Target, a death-on-curing family toxin of a type II toxin-antitoxin system from Gammaproteobacteria (possibly one domain of it): MEEDKSCPGIRYLSCQDIELINEAVIKFTPKEQCGVMSRHSLESLQQSPNLYRYYEQCEDIFTLAAVLFIKINKAHAFHNGNKRTAFIASVIFLRANGFIFEPSLESVMDVSIKVAINEPDYDNPHLLSSWFKAFCREVEGMELNEVEDGIQQSSSQLSLLKSLD

Starting design, an 82-residue minibinder: MKKVSFVEIFRKAMKRQSKKFSKRLEEEEKKAYKKLRKKGYSEEEARRIVEEEAEFEMIAFSHQLLSADIKAEDIERYEEEE

In silico complex, binder last:
Amino acid sequence: MEEDKSCPGIRYLSCQDIELINEAVIKFTPKEQCGVMSRHSLESLQQSPNLYRYYEQCEDIFTLAAVLFIKINKAHAFHNGNKRTAFIASVIFLRANGFIFEPSLESVMDVSIKVAINEPDYDNPHLLSSWFKAFCREVEGMELNEVEDGIQQSSSQLSLLKSLD
Amino acid sequence: MKKVSFVEIFRKAMKRQSKKFSKRLEEEEKKAYKKLRKKGYSEEEARRIVEEEAEFEMIAFSHQLLSADIKAEDIERYEEEE
Repeated sequence: MEEDKSCPGIRYLSCQDIELINEAVIKFTPKEQCGVMSRHSLESLQQSPNLYRYYEQCEDIFTLAAVLFIKINKAHAFHNGNKRTAFIASVIFLRANGFIFEPSLESVMDVSIKVAINEPDYDNPHLLSSWFKAFCREVEGMELNEVEDGIQQSSSQLSLLKSLD
Repeated sequence: MKKVSFVEIFRKAMKRQSKKFSKRLEEEEKKAYKKLRKKGYSEEEARRIVEEEAEFEMIAFSHQLLSADIKAEDIERYEEEE
């Protein structure tokens, strides 16, 4: 696999990535219509973090995550699952750029609702970045290098995953 | 080295788990709806409340699955690089 560094130092989700996330989160509710409602809106929201970086001269990863989150919530590129997609996309974007985002679940719903209704300050990526920053931690080599302790001691979710297989 | 795709990790986890979770969620939604109607909520308001709480539960479950599967994949990759 070749890797083209057109945007060095920051990794972005593709349109296909965001579309696959939406498809996955709709699996919980098979009665909801799945799919892209506007391909143009999807392409626009996908480019928005990189355009924000370029025009605002901003490489703050938390601000760029906020751009992505806000745009997915508001663009209505998908028929359903836009809130779910916005959240999971921001988690994956941050993880791909070296951060683990672990917000309180109550705050996710509160922030998502306020973004959707255009609450003041919740349409400003720079101000919303504080929420992302407050709940992120850096990925450390210990999560890859501490195999004997990491998988069994760090997460009861691994138990849950096995029980749900 | 193989490039890690967090989207593929998430998609696979959801494919494995969504059917069981969806069934449980539907059962819980029906129970919550009946309770709200007994309390006097209209059909429209009861459905809205149930749908908002279901959204919250779906977000929570999706996040938990993604977090667990990323950690498992990281450990598997480390073991393969011996």

The site is a largely nonpolar, helical surface that includes target A24, V25, F28, F87, I88 and I92, with R84 and R95 along its edges. The binder lays two helices across it. All structures and outcomes here are computed, not measured. Each trial mutates the reference, meaning the best design so far, and is compared with it.

## Trial 1: K39R

Problem: What does K39R, in the binder's first helix, do?

Solution: Predicted binding is essentially unchanged, and the reference stays. K39 has no stable partner. In a shifted pose, arginine touches target L164 and hydrogen-bonds to its backbone, but this contact near the target's chain end seems to add little.

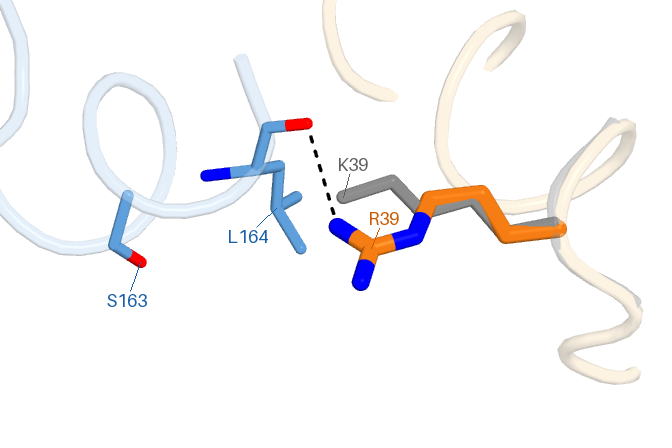
K39R near target S163 and L164, with the old side chain gray, the new one orange and target residues blue. These views use one predicted model apiece and draw its polar contacts as dashes; the text counts only contacts that most of the models share.

## Trial 2: Q64N

Problem: How does Q64N, which shortens an amide in the second helix, fare?

Solution: It is predicted to weaken binding and is dropped. Q64 rests against target Q157, whereas asparagine only grazes G150, Q153 and S154 as the pose moves. The shorter side chain may lack the necessary reach.

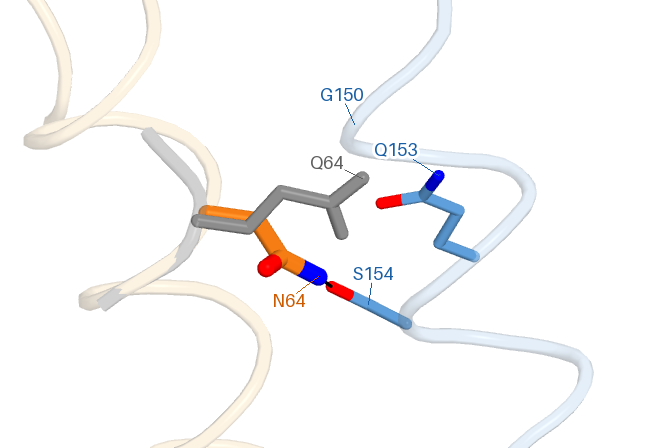
Q64N with target G150, Q153 and S154.

## Trial 3: M14N, F56M, M58A, D74E

Problem: What follows from M14N in the first helix with F56M, M58A and D74E in the second?

Solution: The set is computed to be about neutral and is not kept. N14 stays against target A24 and F28 and adds a hydrogen bond to the A24 backbone. M56 retains target L105 and M109, and E74 gains a salt bridge to R95. However, A58 gives up most of methionine's contact with F28, T29 and R84. Gains and losses may cancel.

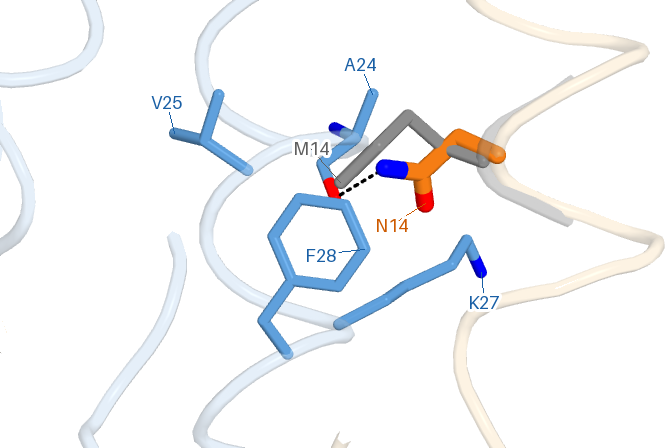
M14N with target A24, V25, K27 and F28.

## Trial 4: M14K

Problem: What happens with M14K alone?

Solution: The result is a large predicted loss, so the reference stands. M14 lies against target A24 and F28, and the lysine variant cannot be placed reliably. A charge is probably costly beside these nonpolar residues.

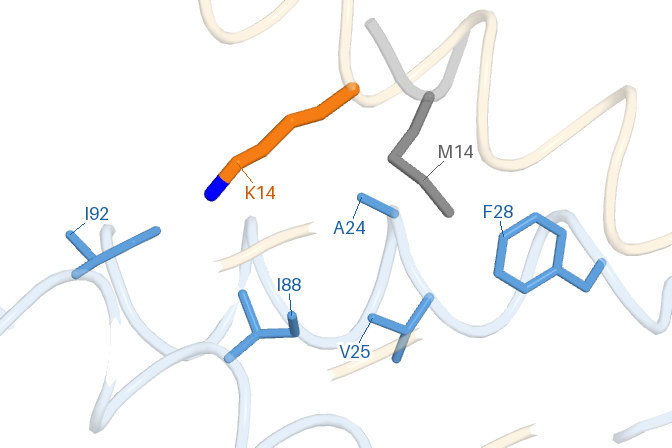
M14K laid onto the reference pose, with target A24, V25, F28, I88 and I92.

## Trial 5: M58V, Y78R

Problem: How do M58V and Y78R, both in the second helix, affect the complex?

Solution: They are predicted to stabilize it, and the variant becomes the reference. Valine keeps target F28 and R84 but releases T29, and neither residue at binder position 78 has a lasting contact. The pose shifts, and binder V4 forms backbone hydrogen bonds with target E146 and E148. That pairing may help, though neither mutation can be credited alone.

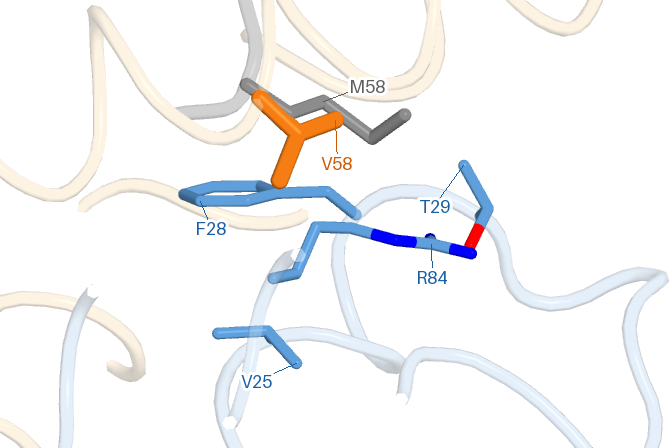
M58V with target V25, F28, T29 and R84.

## Trial 6: S5R, M14L, F21V, V58K

Problem: What is the effect of S5R in the binder's opening loop, combined with M14L, F21V and V58K?

Solution: The combination is computed to be strongly unfavorable and is discarded. R5 trades contacts with target E148 and D149 for a salt bridge to D17, and binder V4 loses its backbone pairing. L14 and V21 still touch target F28. K58 pairs with target E32 but sits near the like charge of R84. Repulsion and the lost pairing could both outweigh the new salt bridges.

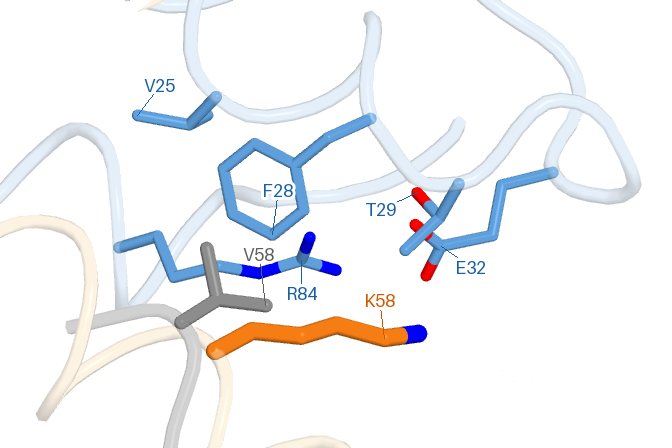
V58K with target V25, F28, T29, E32 and R84.

## Trial 7: M14Q

Problem: How does M14Q, a polar substitution of similar length, compare?

Solution: It is predicted to strengthen binding and is carried forward. Glutamine keeps target A24 and F28 while giving up V25. Binder F6 gains target L144, N145 and E146, although the V4 pairing disappears. The contacts do not clearly explain the gain. Unlike lysine, a neutral amide may suit this spot by covering nonpolar surface without bringing a charge.

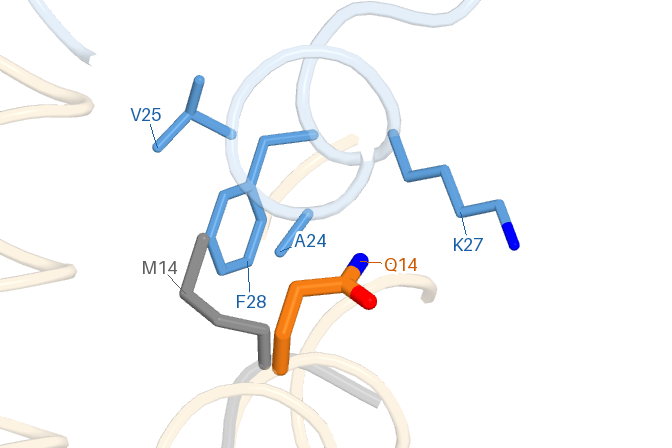
M14Q with target A24, V25, K27 and F28.

## Trial 8: E52A, E55G

Problem: What comes of removing two acids from the second helix with E52A and E55G?

Solution: The variant is predicted to bind much more weakly and is set aside. E52 only brushes target I113, but E55 forms salt bridges with K83 and R84, which glycine cannot replace. The pose moves, and binder F6 loses target L144 to E146. E55G is the likelier cause, especially as glycine also tends to loosen helices, but it is not tested alone.

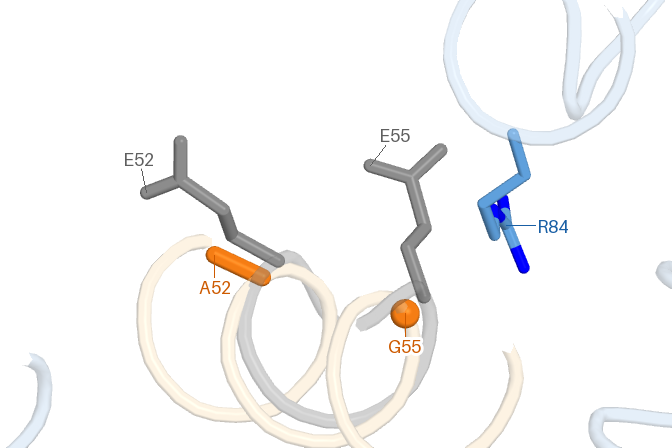
E55G and E52A, with target R84.

## Trial 9: F10H

Problem: What does F10H, exchanging one ring for another in the first helix, do?

Solution: It is predicted to destabilize the complex severely, and F10 stays. Phenylalanine nestles against target A24, V25 and I88, while histidine yields no dependable pose. This nonpolar patch probably offers nothing to the nitrogens of the smaller, polar ring.

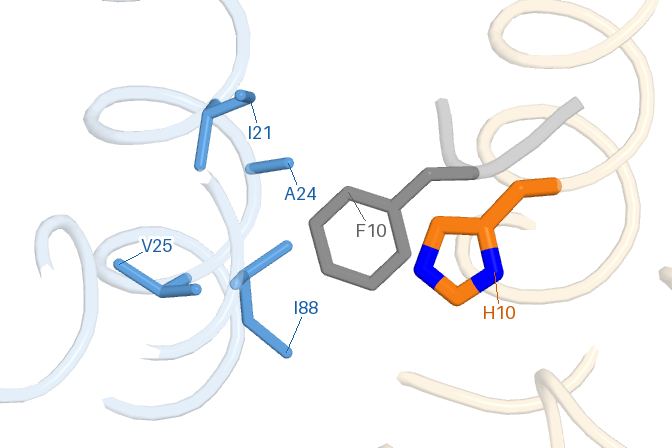
F10H laid onto the reference pose, with target I21, A24, V25 and I88.

## Trial 10: E52A, F56V, A60S, F61Y

Problem: How does the second helix respond to E52A, F56V, A60S and F61Y?

Solution: Together they give a predicted loss and are not adopted. F56 spans target K83, V108, M109, S112 and I113, of which valine reaches only M109. S60 has less contact with target L105 than alanine does, Y61 keeps F28, and A52 has no regular partner. Reduced nonpolar coverage is a plausible cause.

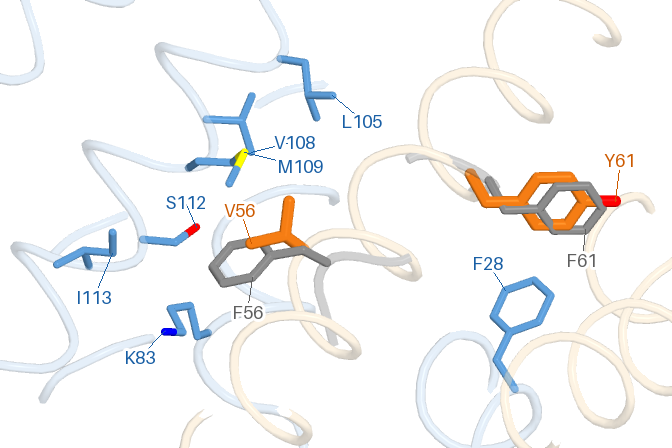
F56V and F61Y with target F28, K83, L105, V108, M109, S112 and I113.

## Trial 11: F10W, Q14Y, E73T, D74E

Problem: What results from F10W and Q14Y together with E73T and D74E?

Solution: The set is computed to be highly unfavorable, leaving the reference in place. With no trustworthy pose, the new contacts are unknown. F10 and Q14 both touch target A24, so two larger rings may crowd each other. E73 and D74 lie against target L144, and their replacement could also contribute.

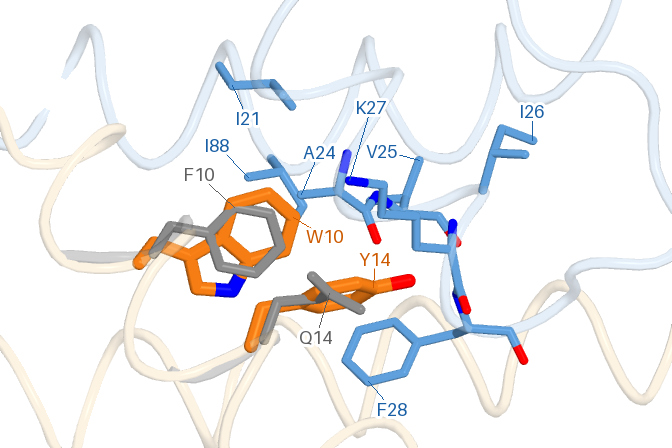
F10W and Q14Y laid onto the reference pose, with target I21, A24, V25, I26, K27, F28 and I88.

## Trial 12: F6Y, S18G, K71R, D74N

Problem: How do F6Y and S18G in the first helix fare with K71R and D74N in the second?

Solution: The variant is predicted to bind more tightly and becomes the reference. Y6 preserves contact with target I92, R95 and A96, and hydrogen-bonds to N145 and, through its backbone, to D149. N74 removes a negative charge beside target E143 and hydrogen-bonds to that residue's backbone and to N145. G18 loses serine's bond to the target K27 backbone, and R71, like lysine, has no settled partner. A better polar match to the acidic loop may explain the gain, which belongs to the group.

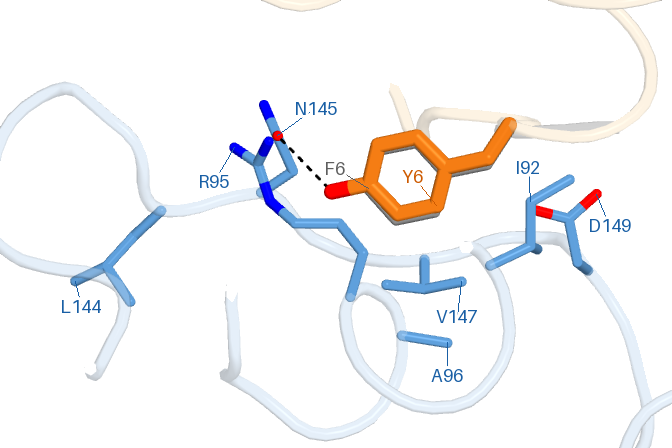
F6Y with target I92, R95, A96, L144, N145, V147 and D149.

## Trial 13: K3Q, V4N, E52N, F56L

Problem: What happens when K3Q and V4N in the opening loop accompany E52N and F56L?

Solution: They are predicted to weaken binding and are dropped. In the reference, K3 lies along target E146 to E148, and V4 again pairs with that loop's backbone. Q3 and N4 move to target L20 and D17, and binder S5 and Y6 lose their hydrogen bonds to the loop. L56 touches target L105 and M109 but loses V108, S112 and I113, while N52 has no consistent contact. Either the released loop or the smaller residue at 56 could be responsible.

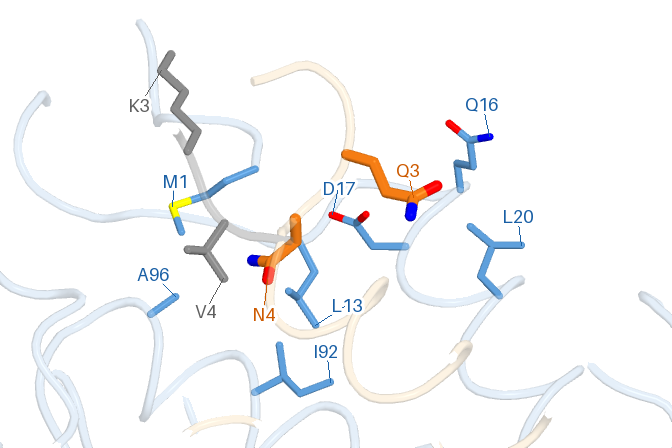
V4N and K3Q with target M1, L13, Q16, D17, L20, I92 and A96.

## Trial 14: F10M

Problem: What does F10M, replacing a ring with a flexible nonpolar chain, do?

Solution: It brings a large predicted loss and is not retained. F10 contacts target A24, V25, F28 and I88, whereas methionine keeps only A24 in an altered pose. Taken with the histidine result, this suggests that the patch needs both nonpolar character and phenylalanine's broad, flat shape.

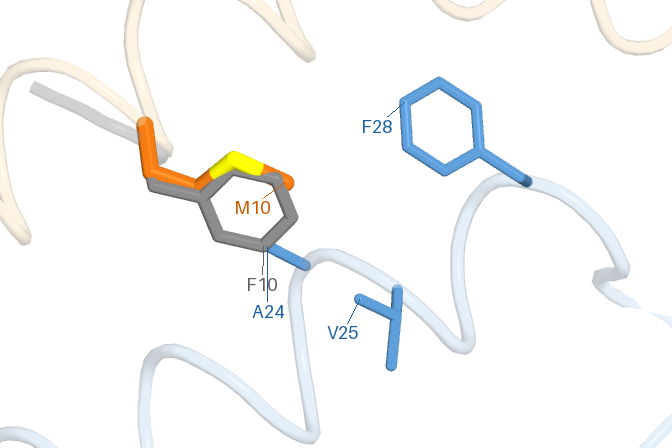
F10M with target A24, V25 and F28.

## Trial 15: Q14R, L65H

Problem: How does Q14R fare alongside L65H in the second helix?

Solution: The pair is predicted to destabilize the complex greatly, so the reference holds. Q14 touches target A24, K27 and F28, and L65 also meets F28. The variant has no reliable placement. Arginine may repeat lysine's difficulty at 14, though a polar histidine beside F28 could be costly too.

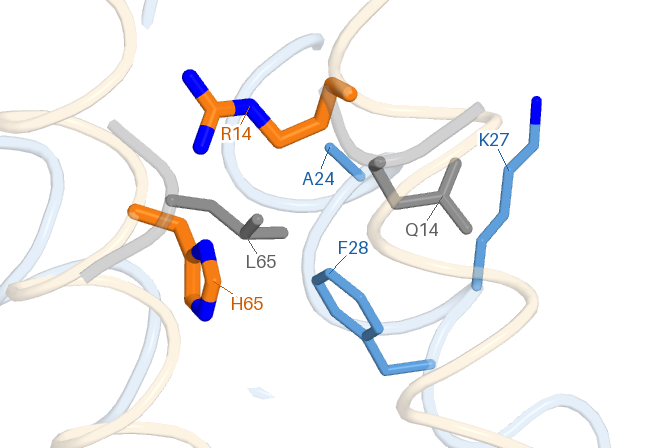
Q14R and L65H laid onto the reference pose, with target A24, K27 and F28.

## What the target wants

The best design comes from trial 12 and carries F6Y, M14Q, S18G, M58V, K71R, D74N and Y78R. It is predicted to bind far more tightly than the start, with a confidently modelled interface.

Final sequence: MKKVSYVEIFRKAQKRQGKKFSKRLEEEEKKAYKKLRKKGYSEEEARRIVEEEAEFEVIAFSHQLLSADIRAENIERREEEE

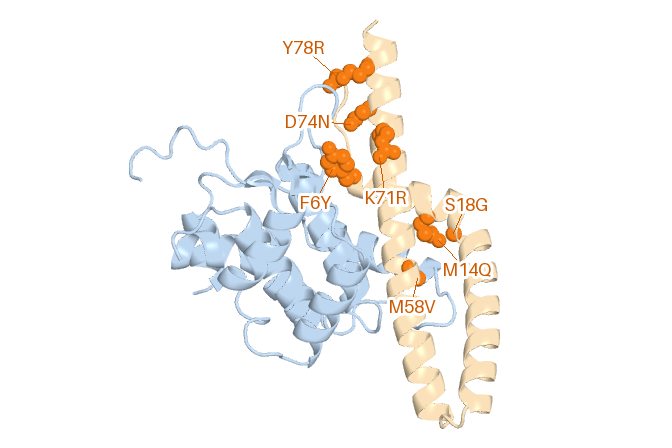
The final complex, with the target pale blue, the binder pale orange and side chains that differ from the start as orange spheres.

The predictions favor phenylalanine at binder position 10, over target A24, V25, F28 and I88, and neutral glutamine at 14 beside it. These preferences rest on single mutations, as does the preference for glutamine over asparagine at 64.

Grouped mutations give less certain support for an acid at binder 55 facing target K83 and R84, a broad nonpolar ring at 56, and a compact, uncharged residue at 58. They also favor binder K3, V4, S5, Y6 and N74 along the target's acidic loop, E143 to D149. Binder V7, I59, H63 and L66 complete the modelled core but are never varied.

The predictions argue against histidine or methionine at 10, positive charge at 14 and probably at 58, and extra bulk at 10 and 14 together. They also discourage exchanging established packing or backbone pairing for new salt bridges.